The target is the bacterial small ribosomal subunit protein uS15.

Target sequence: MYLTAEEKKELFKKHGKSEKDTGSTEGQIALFTQRIEHLSKHLKTNQKDFNTERSLVKLVGKRRSLLDYLMKKDILRYRAIVKELGLRK

Starting binder: SEFDENYDADAVYEEILSLNPTEEDREEAEELANEIKKGRKAIKRAKKNPYASKELLKLFKQDYELLIELLERLRKILKAKLEEEEEEQ

In silico complex, binder last:
């Protein structure tokens, strides 16, 4: 059984992630998680940095929206990214 | 941490309006109150979803608690500022 490059590409699309898609949803969730952790630590010692606070609030909302979307629409992708984030502790 | 399902972000926002906020502080309080309410809804939705992971629920609860902490800090700052202004009169 021999798969061409195009057949492999179709299988990845069929099973949830394409090369184009991996940089948008799951990548954004991971990036926002890293930024949220960084900004949260920063605010513990810089409590009056309101520009950082506003950025943190927006990032929290964006990550929540992406995760809620995946949970509703693509449960397998949702479970994969949440497990990956939990393992990074 | 404990999930406060009954936290009334609207009531806290209304209290902040009575504390003579600047327009910038009012806008921040409104944004925080809205994000707290969205976070509560996301937690409730995740609790009802049999595929929602324990890690997702923990993440959403941490975000929710953070947003509440920020709104409560704003309330305390405005309350202290108003008390100082009344003492000067």
């Amino acid at each position: 059984m021999y798969l061409t490059a195009e057949e492999k590409k179709e299988l990845f699309k069929k099973h949830g992630k394409s090369e184009k898609d991996t940089g948008s949803t799951e990548g954004q969730i991971a990036l926002f998680t890293q930024r949220i952790e960084h900004l949260s630590k920063h605010l513990k010692t810089n409590q009056k940095d309101f520009n950082t606070e506003r950025s943190l609030v927006k990032l929290v909302g964006k990550r929540r929206s992406l995760l809620d979307y995946l949970m509703k629409k693509d449960i397998l992708r949702y479970r994969a990214i949440v497990k990956e984030l939990g393992l990074r502790k | 941490s404990e999930f406060d399902e009954n936290y009334d972000a609207d009531a806290v926002y209304e209290e902040i309006l009575s504390l003579n906020p600047t327009e910038e502080d009012r806008e921040e309080a409104e944004e925080l109150a809205n994000e707290i309410k969205k976070g509560r809804k996301a937690i409730k939705r995740a609790k009802k979803n049999p595929y929602a992971s324990k890690e997702l629920l923990k993440l959403f609860k941490q975000d929710y608690e953070l947003l509440i902490e920020l709104l409560e800090r704003l309330r305390k700052i405005l309350k202290a500022k108003l008390e100082e202004e009344e003492e000067e009169q």

Every structure and every effect on binding below is a computational prediction, not a measurement.

## Round 1

Problem: What is the verdict on the binder mutations F60Q and R73V?

Solution: Strongly detrimental, the prediction says. On binder helix 3, F60 lies against target R64 and L67, and R73 against target Q47. The variant cannot be placed reliably, perhaps for want of that packing. The starting binder remains the working design.

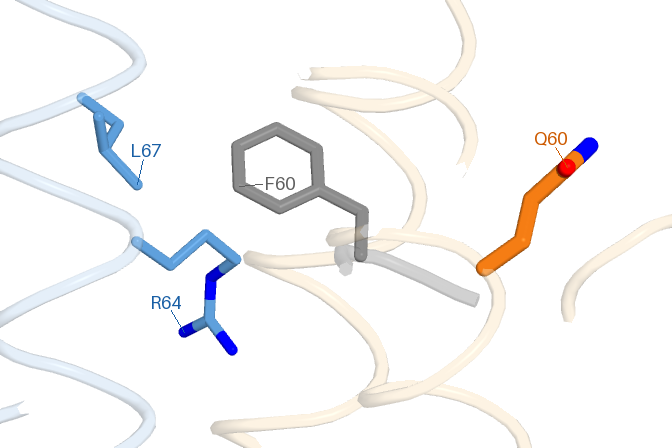
F60Q overlaid on the earlier pose near target R64 and L67, with the old side chain gray, the new one orange and target residues blue. Only one of the repeated predictions is pictured each time, with dashes for its possible hydrogen bonds; only those that persist from model to model count as bonds in the text.

## Round 2

Problem: With R45F, F60V and R73Y, does the binder become less sticky toward the target?

Solution: Yes, it is predicted to be far less sticky, with no dependable pose. Besides altering positions 60 and 73 again, the variant removes the charge that pairs R45, on binder helix 2, with target D68. Any of these could be responsible.

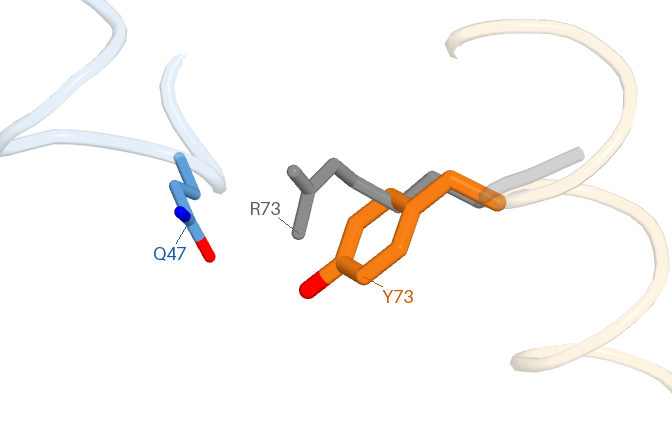
R73Y overlaid on the earlier pose, beside target Q47.

## Round 3

Problem: Do L59V and L67A disrupt the binder's association with the target?

Solution: Yes, predicted association is severely disrupted. These helix 3 leucines rest on target R63 and V57, respectively. Shorter side chains may fail to reach them, though the variant's placement is too uncertain to tell.

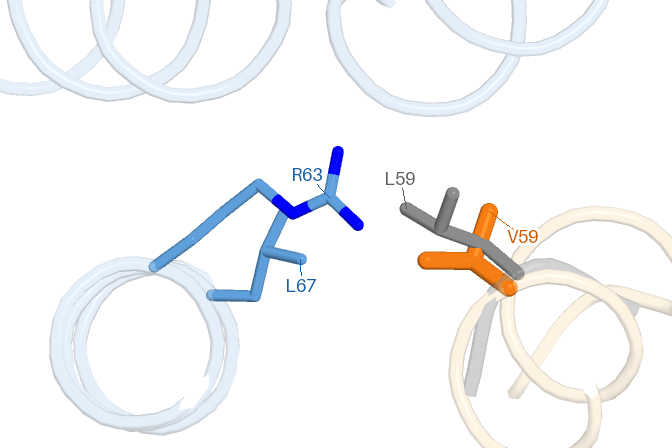
L59V beside target R63 and L67.

## Round 4

Problem: Verdict on L32V, A52L and L56I?

Solution: Neutral in the prediction, so none is kept. Binder V32 only grazes target V57, and L52, in the loop, only grazes target Y78. Binder I56 holds target L67, Y78 and V82 but loses M71, which binder F60 picks up. The hydrophobic patch seems to stay about equally covered.

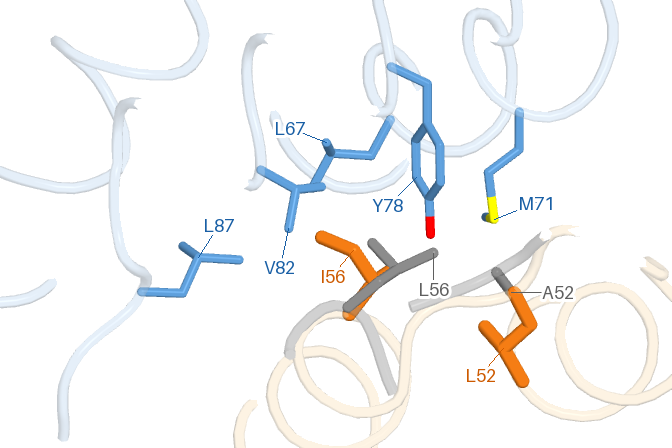
L56I and A52L among target L67, M71, Y78 and V82.

## Round 5

Problem: Is the binder less sticky with L32Q and A46T?

Solution: Yes, it is expected to be much less sticky. On helix 2, Q32 retains the contact with target V57 and adds a hydrogen bond to target E53, while position 46 makes no lasting contact before or after. Binder E31 leaves target V57, but helix 3 gains packing, so the contacts do not explain so large a drop.

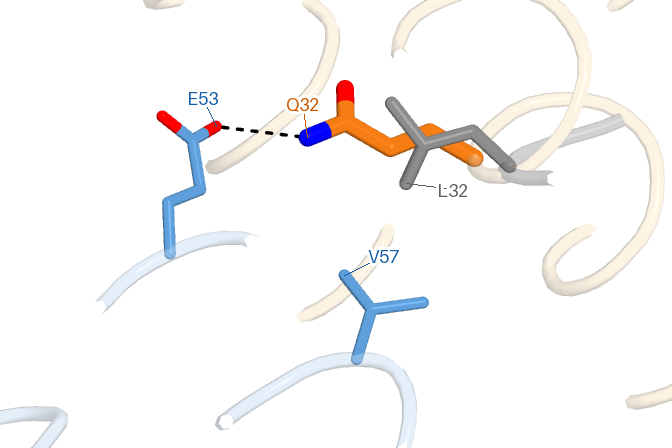
L32Q beside target E53 and V57.

## Round 6

Problem: Do L56M and D63L disrupt association?

Solution: Yes, computed association suffers greatly, and no trustworthy pose emerges. Binder L56 sits among target L67, M71, Y78 and V82, while binder D63 touches target V60 and forms a salt bridge with target R63. Leucine cannot replace that charge, a plausible cause, although the methionine may contribute.

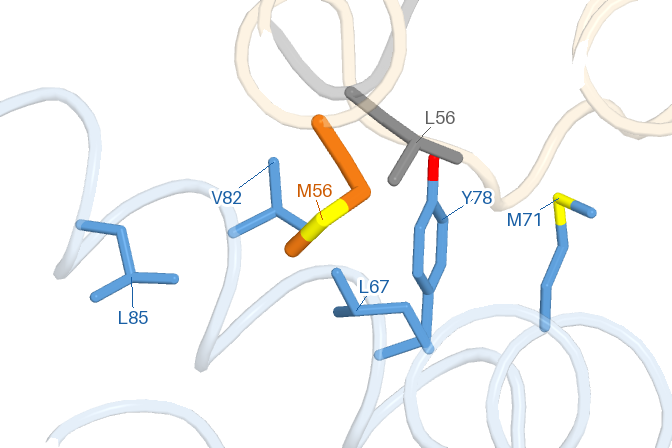
L56M overlaid on the earlier pose, among target L67, M71, Y78 and V82.

## Round 7

Problem: What is the verdict on E28L and L32A?

Solution: Beneficial for predicted binding. On helix 2, E28 holds a negative charge near target E53, whereas L28 nestles against target F50, E53 and R54. The small A32 scarcely reaches target V57, but binder L67 and L70 gain packing on target V60 and L56, and binder E24 gains a backbone hydrogen bond to target R54. Trading repulsion for packing probably helps, though neither mutation is tested alone. Both enter the working design.

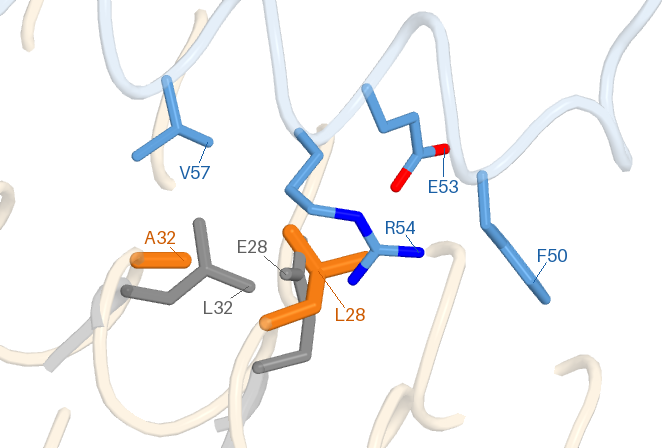
E28L and L32A with target F50, E53, R54 and V57.

## Round 8

Problem: Do E31D, A32T and E55R make the binder less sticky?

Solution: No, it is predicted to be about equally sticky, and the working design stands. The shorter D31 loses a salt bridge to target K58, while T32 settles against target V57. Binder R55 reaches target V82 and R88, but brings its positive charge close to that arginine. Gains and losses may cancel.

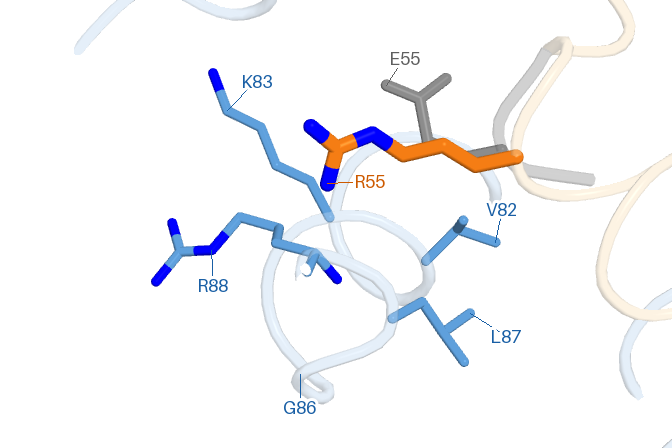
E55R near target V82 and R88.

## Round 9

Problem: Is association disrupted by D25E and G39R?

Solution: Yes, modelled association weakens. On helix 2, E25 gains packing on target F50, and R39 hydrogen-bonds to the backbone of target V60. However, R39 also lies against the like-charged target R64, which loses its contact with binder A42. Repulsion and crowding may outweigh the gains.

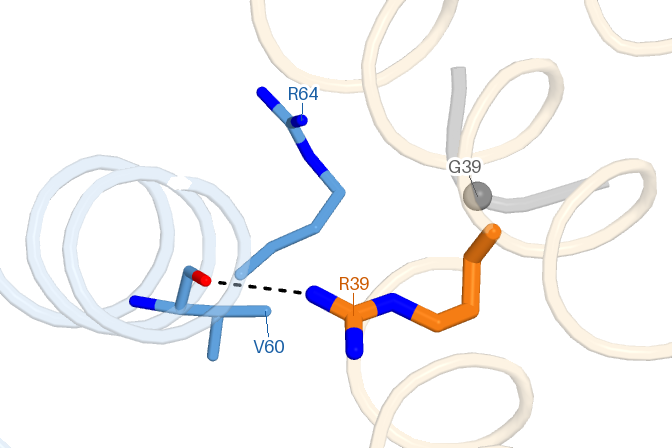
G39R beside target V60 and R64.

## Round 10

Problem: Verdict on D63L, L74F and I77A?

Solution: Highly detrimental, as computed. Binder L63 still touches target V60, but the salt bridge to target R63 is gone. Farther along helix 3, F74 and A77 both stay on target F50, though A77 no longer reaches target K48. The missing aspartate, shared with round 6, is the leading suspect.

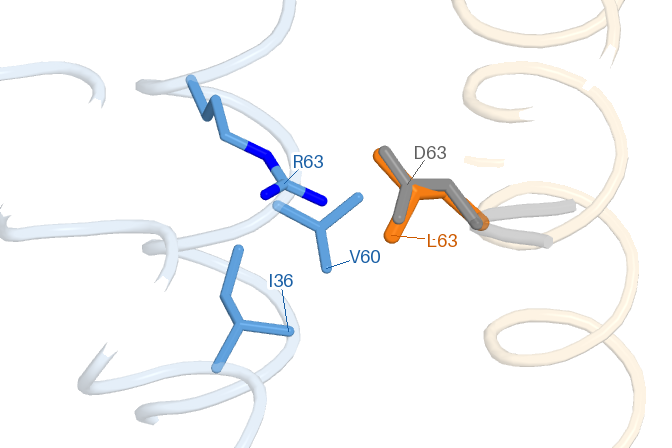
D63L with target I36, V60 and R63.

## Round 11

Problem: With L59I and D63W, does the binder lose stickiness?

Solution: Yes, the predicted loss is large, and the pose becomes uncertain. Binder L59 and D63 both meet target R63, one by packing and the other by charge. A bulky, neutral tryptophan likely spoils that arrangement.

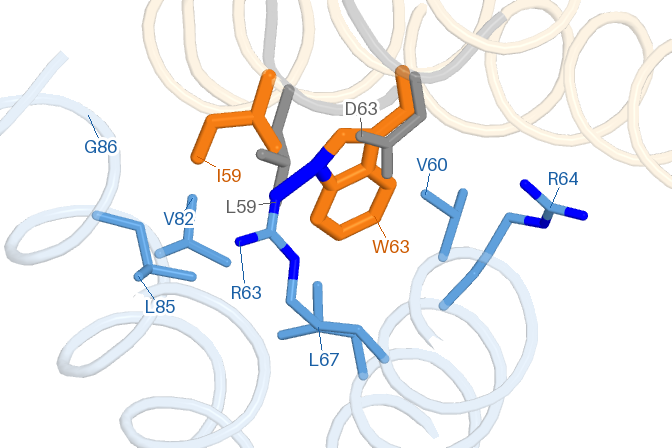
D63W and L59I near target V60, R63, R64 and L67.

## Round 12

Problem: Do A32S, G39P and L59M disrupt association?

Solution: Yes, association is expected to weaken. Binder S32 still just brushes target V57, and M59 stays on target R63. Binder P39 and K38 now press on target R64, while binder A42 and F60 lose it. Proline lacks the backbone hydrogen that helices rely on and may distort helix 2.

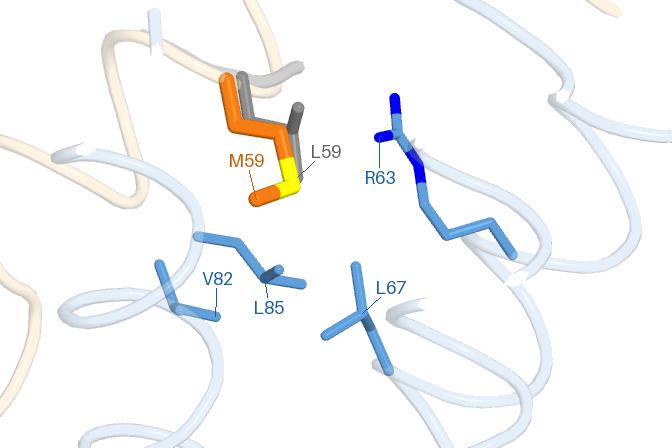
L59M with target R63, L67, V82 and L85.

## Round 13

Problem: What is the verdict on E31D, E35L and R73F?

Solution: Very detrimental in the prediction, with no reliable placement. In the working design, E31, E35 and R73 form salt bridges with target K58, R64 and E53, respectively. Shortening the first and neutralizing the others probably undoes much of the charge matching.

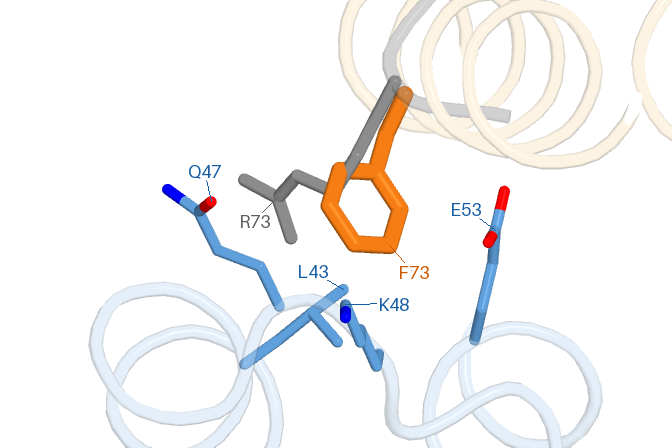
R73F near target L43, Q47, K48 and E53.

## Round 14

Problem: Does the binder become less sticky with L59D, L67M and L74V?

Solution: Yes, it is predicted to be less sticky. Despite its opposite charge, binder D59 hardly meets target R63. Binder M67 keeps target V57 and trades target V60 for L56, while binder V74 falls away from target F50. Thinner packing along helix 3 is a likely explanation.

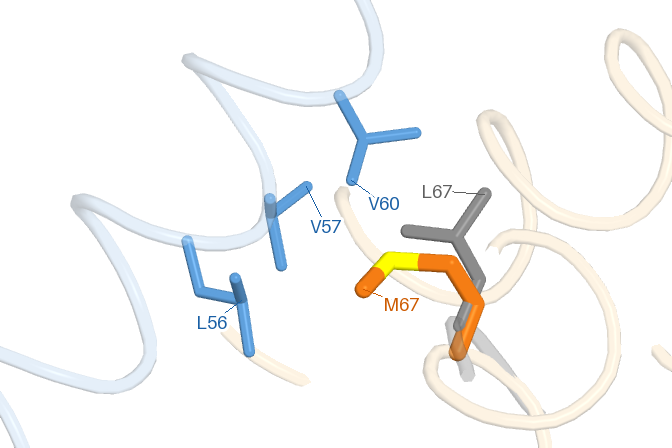
L67M beside target L56, V57 and V60.

## Round 15

Problem: Do S53L, D63F and I77G disrupt association?

Solution: Yes, computed association drops sharply, leaving no credible pose. The binder's loop residue S53 has little contact to lose, but D63F removes the partner of target R63, and I77G deletes a side chain resting on target K48 and F50. Both losses may matter.

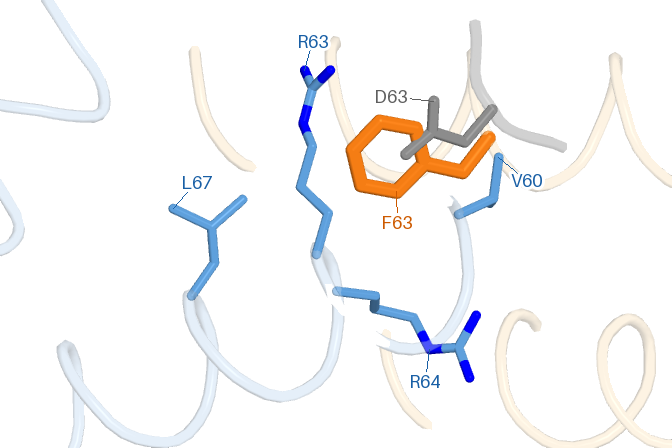
D63F with target V60, R63, R64 and L67.

## Round 16

Problem: Verdict on K38Y, A52V and F60N?

Solution: Detrimental to predicted binding. Binder Y38 gains packing on target R64, but binder N60 and A42 no longer hold that arginine, and V52 makes no lasting contact. A ring on helix 2 apparently fails to make up for the one lost from helix 3.

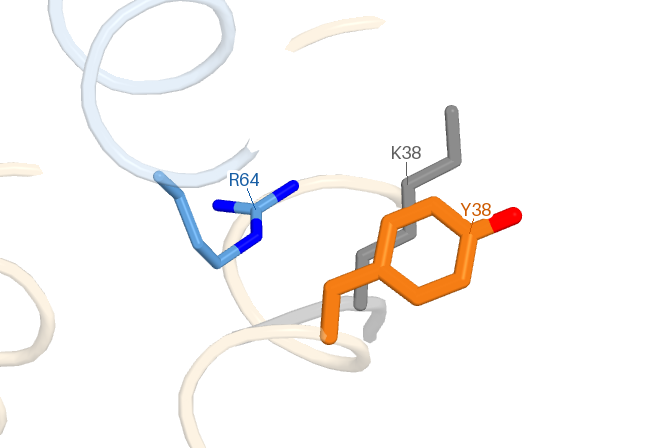
K38Y beside target R64.

## Round 17

Problem: With K38R, Y51K and F60Y, is the binder less sticky?

Solution: No, it is predicted to become stickier. Binder Y60 keeps a ring against target R64 and adds hydrogen bonds to that residue's backbone and to target D68. In the binder's loop, K51 touches target M71 as well as I75, and S53 gains a hydrogen bond to target Y78. Binder R38, like the lysine before it, only skims target R64. The new hydroxyl at position 60 is an appealing explanation, but its effect is not isolated. All three mutations join the working design.

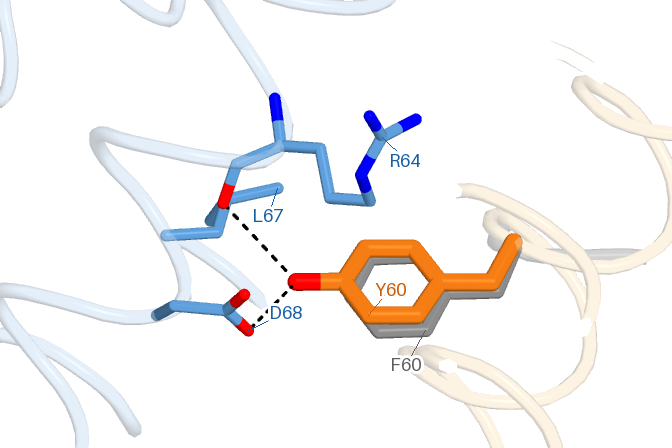
F60Y with target R64, L67 and D68.

## What this target wants

The best design carries E28L, L32A, K38R, Y51K and F60Y. Its interface is modelled with confidence, and it is predicted to bind far better than the start.

Final binder: SEFDENYDADAVYEEILSLNPTEEDRELAEEAANEIKRGRKAIKRAKKNPKASKELLKLYKQDYELLIELLERLRKILKAKLEEEEEEQ

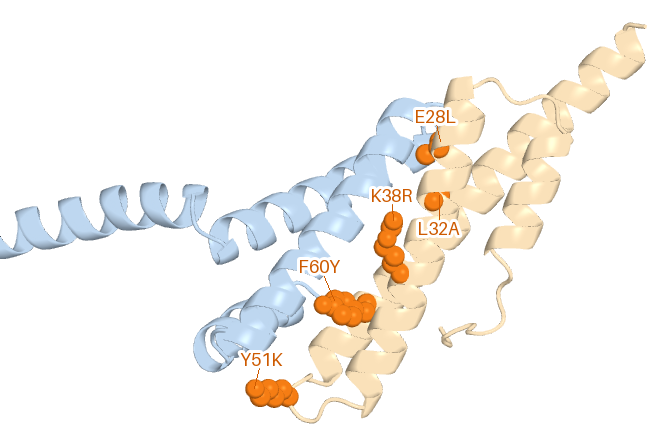
The final complex, with the target pale blue, the binder pale orange and side chains changed from the start as orange spheres.

Because mutations always come in groups, lessons about single positions are inferences. At the center, the predictions favor aspartate at binder position 63, facing target R63, and an aromatic ring at 60, preferably a tyrosine that can also reach target D68. Around them, they favor keeping binder E35, R45 and R73 paired with target R64, D68 and E53.

They also favor sizable hydrophobic side chains at binder positions 28, 74 and 77 around target F50, at 59 against target R63, and at 67 against target V57 and V60. Leucine or isoleucine suits binder position 56, beside target Y78, while position 32 appears to tolerate alanine, valine or threonine.

The predictions argue against like charges at binder positions 28 and 39, facing target E53 and R64, against proline within helix 2, and against stripping helix 3 of its ring, its key aspartate or its leucines. An added hydrogen bond does not by itself ensure a better design: the favored variants add contacts while preserving the central ones.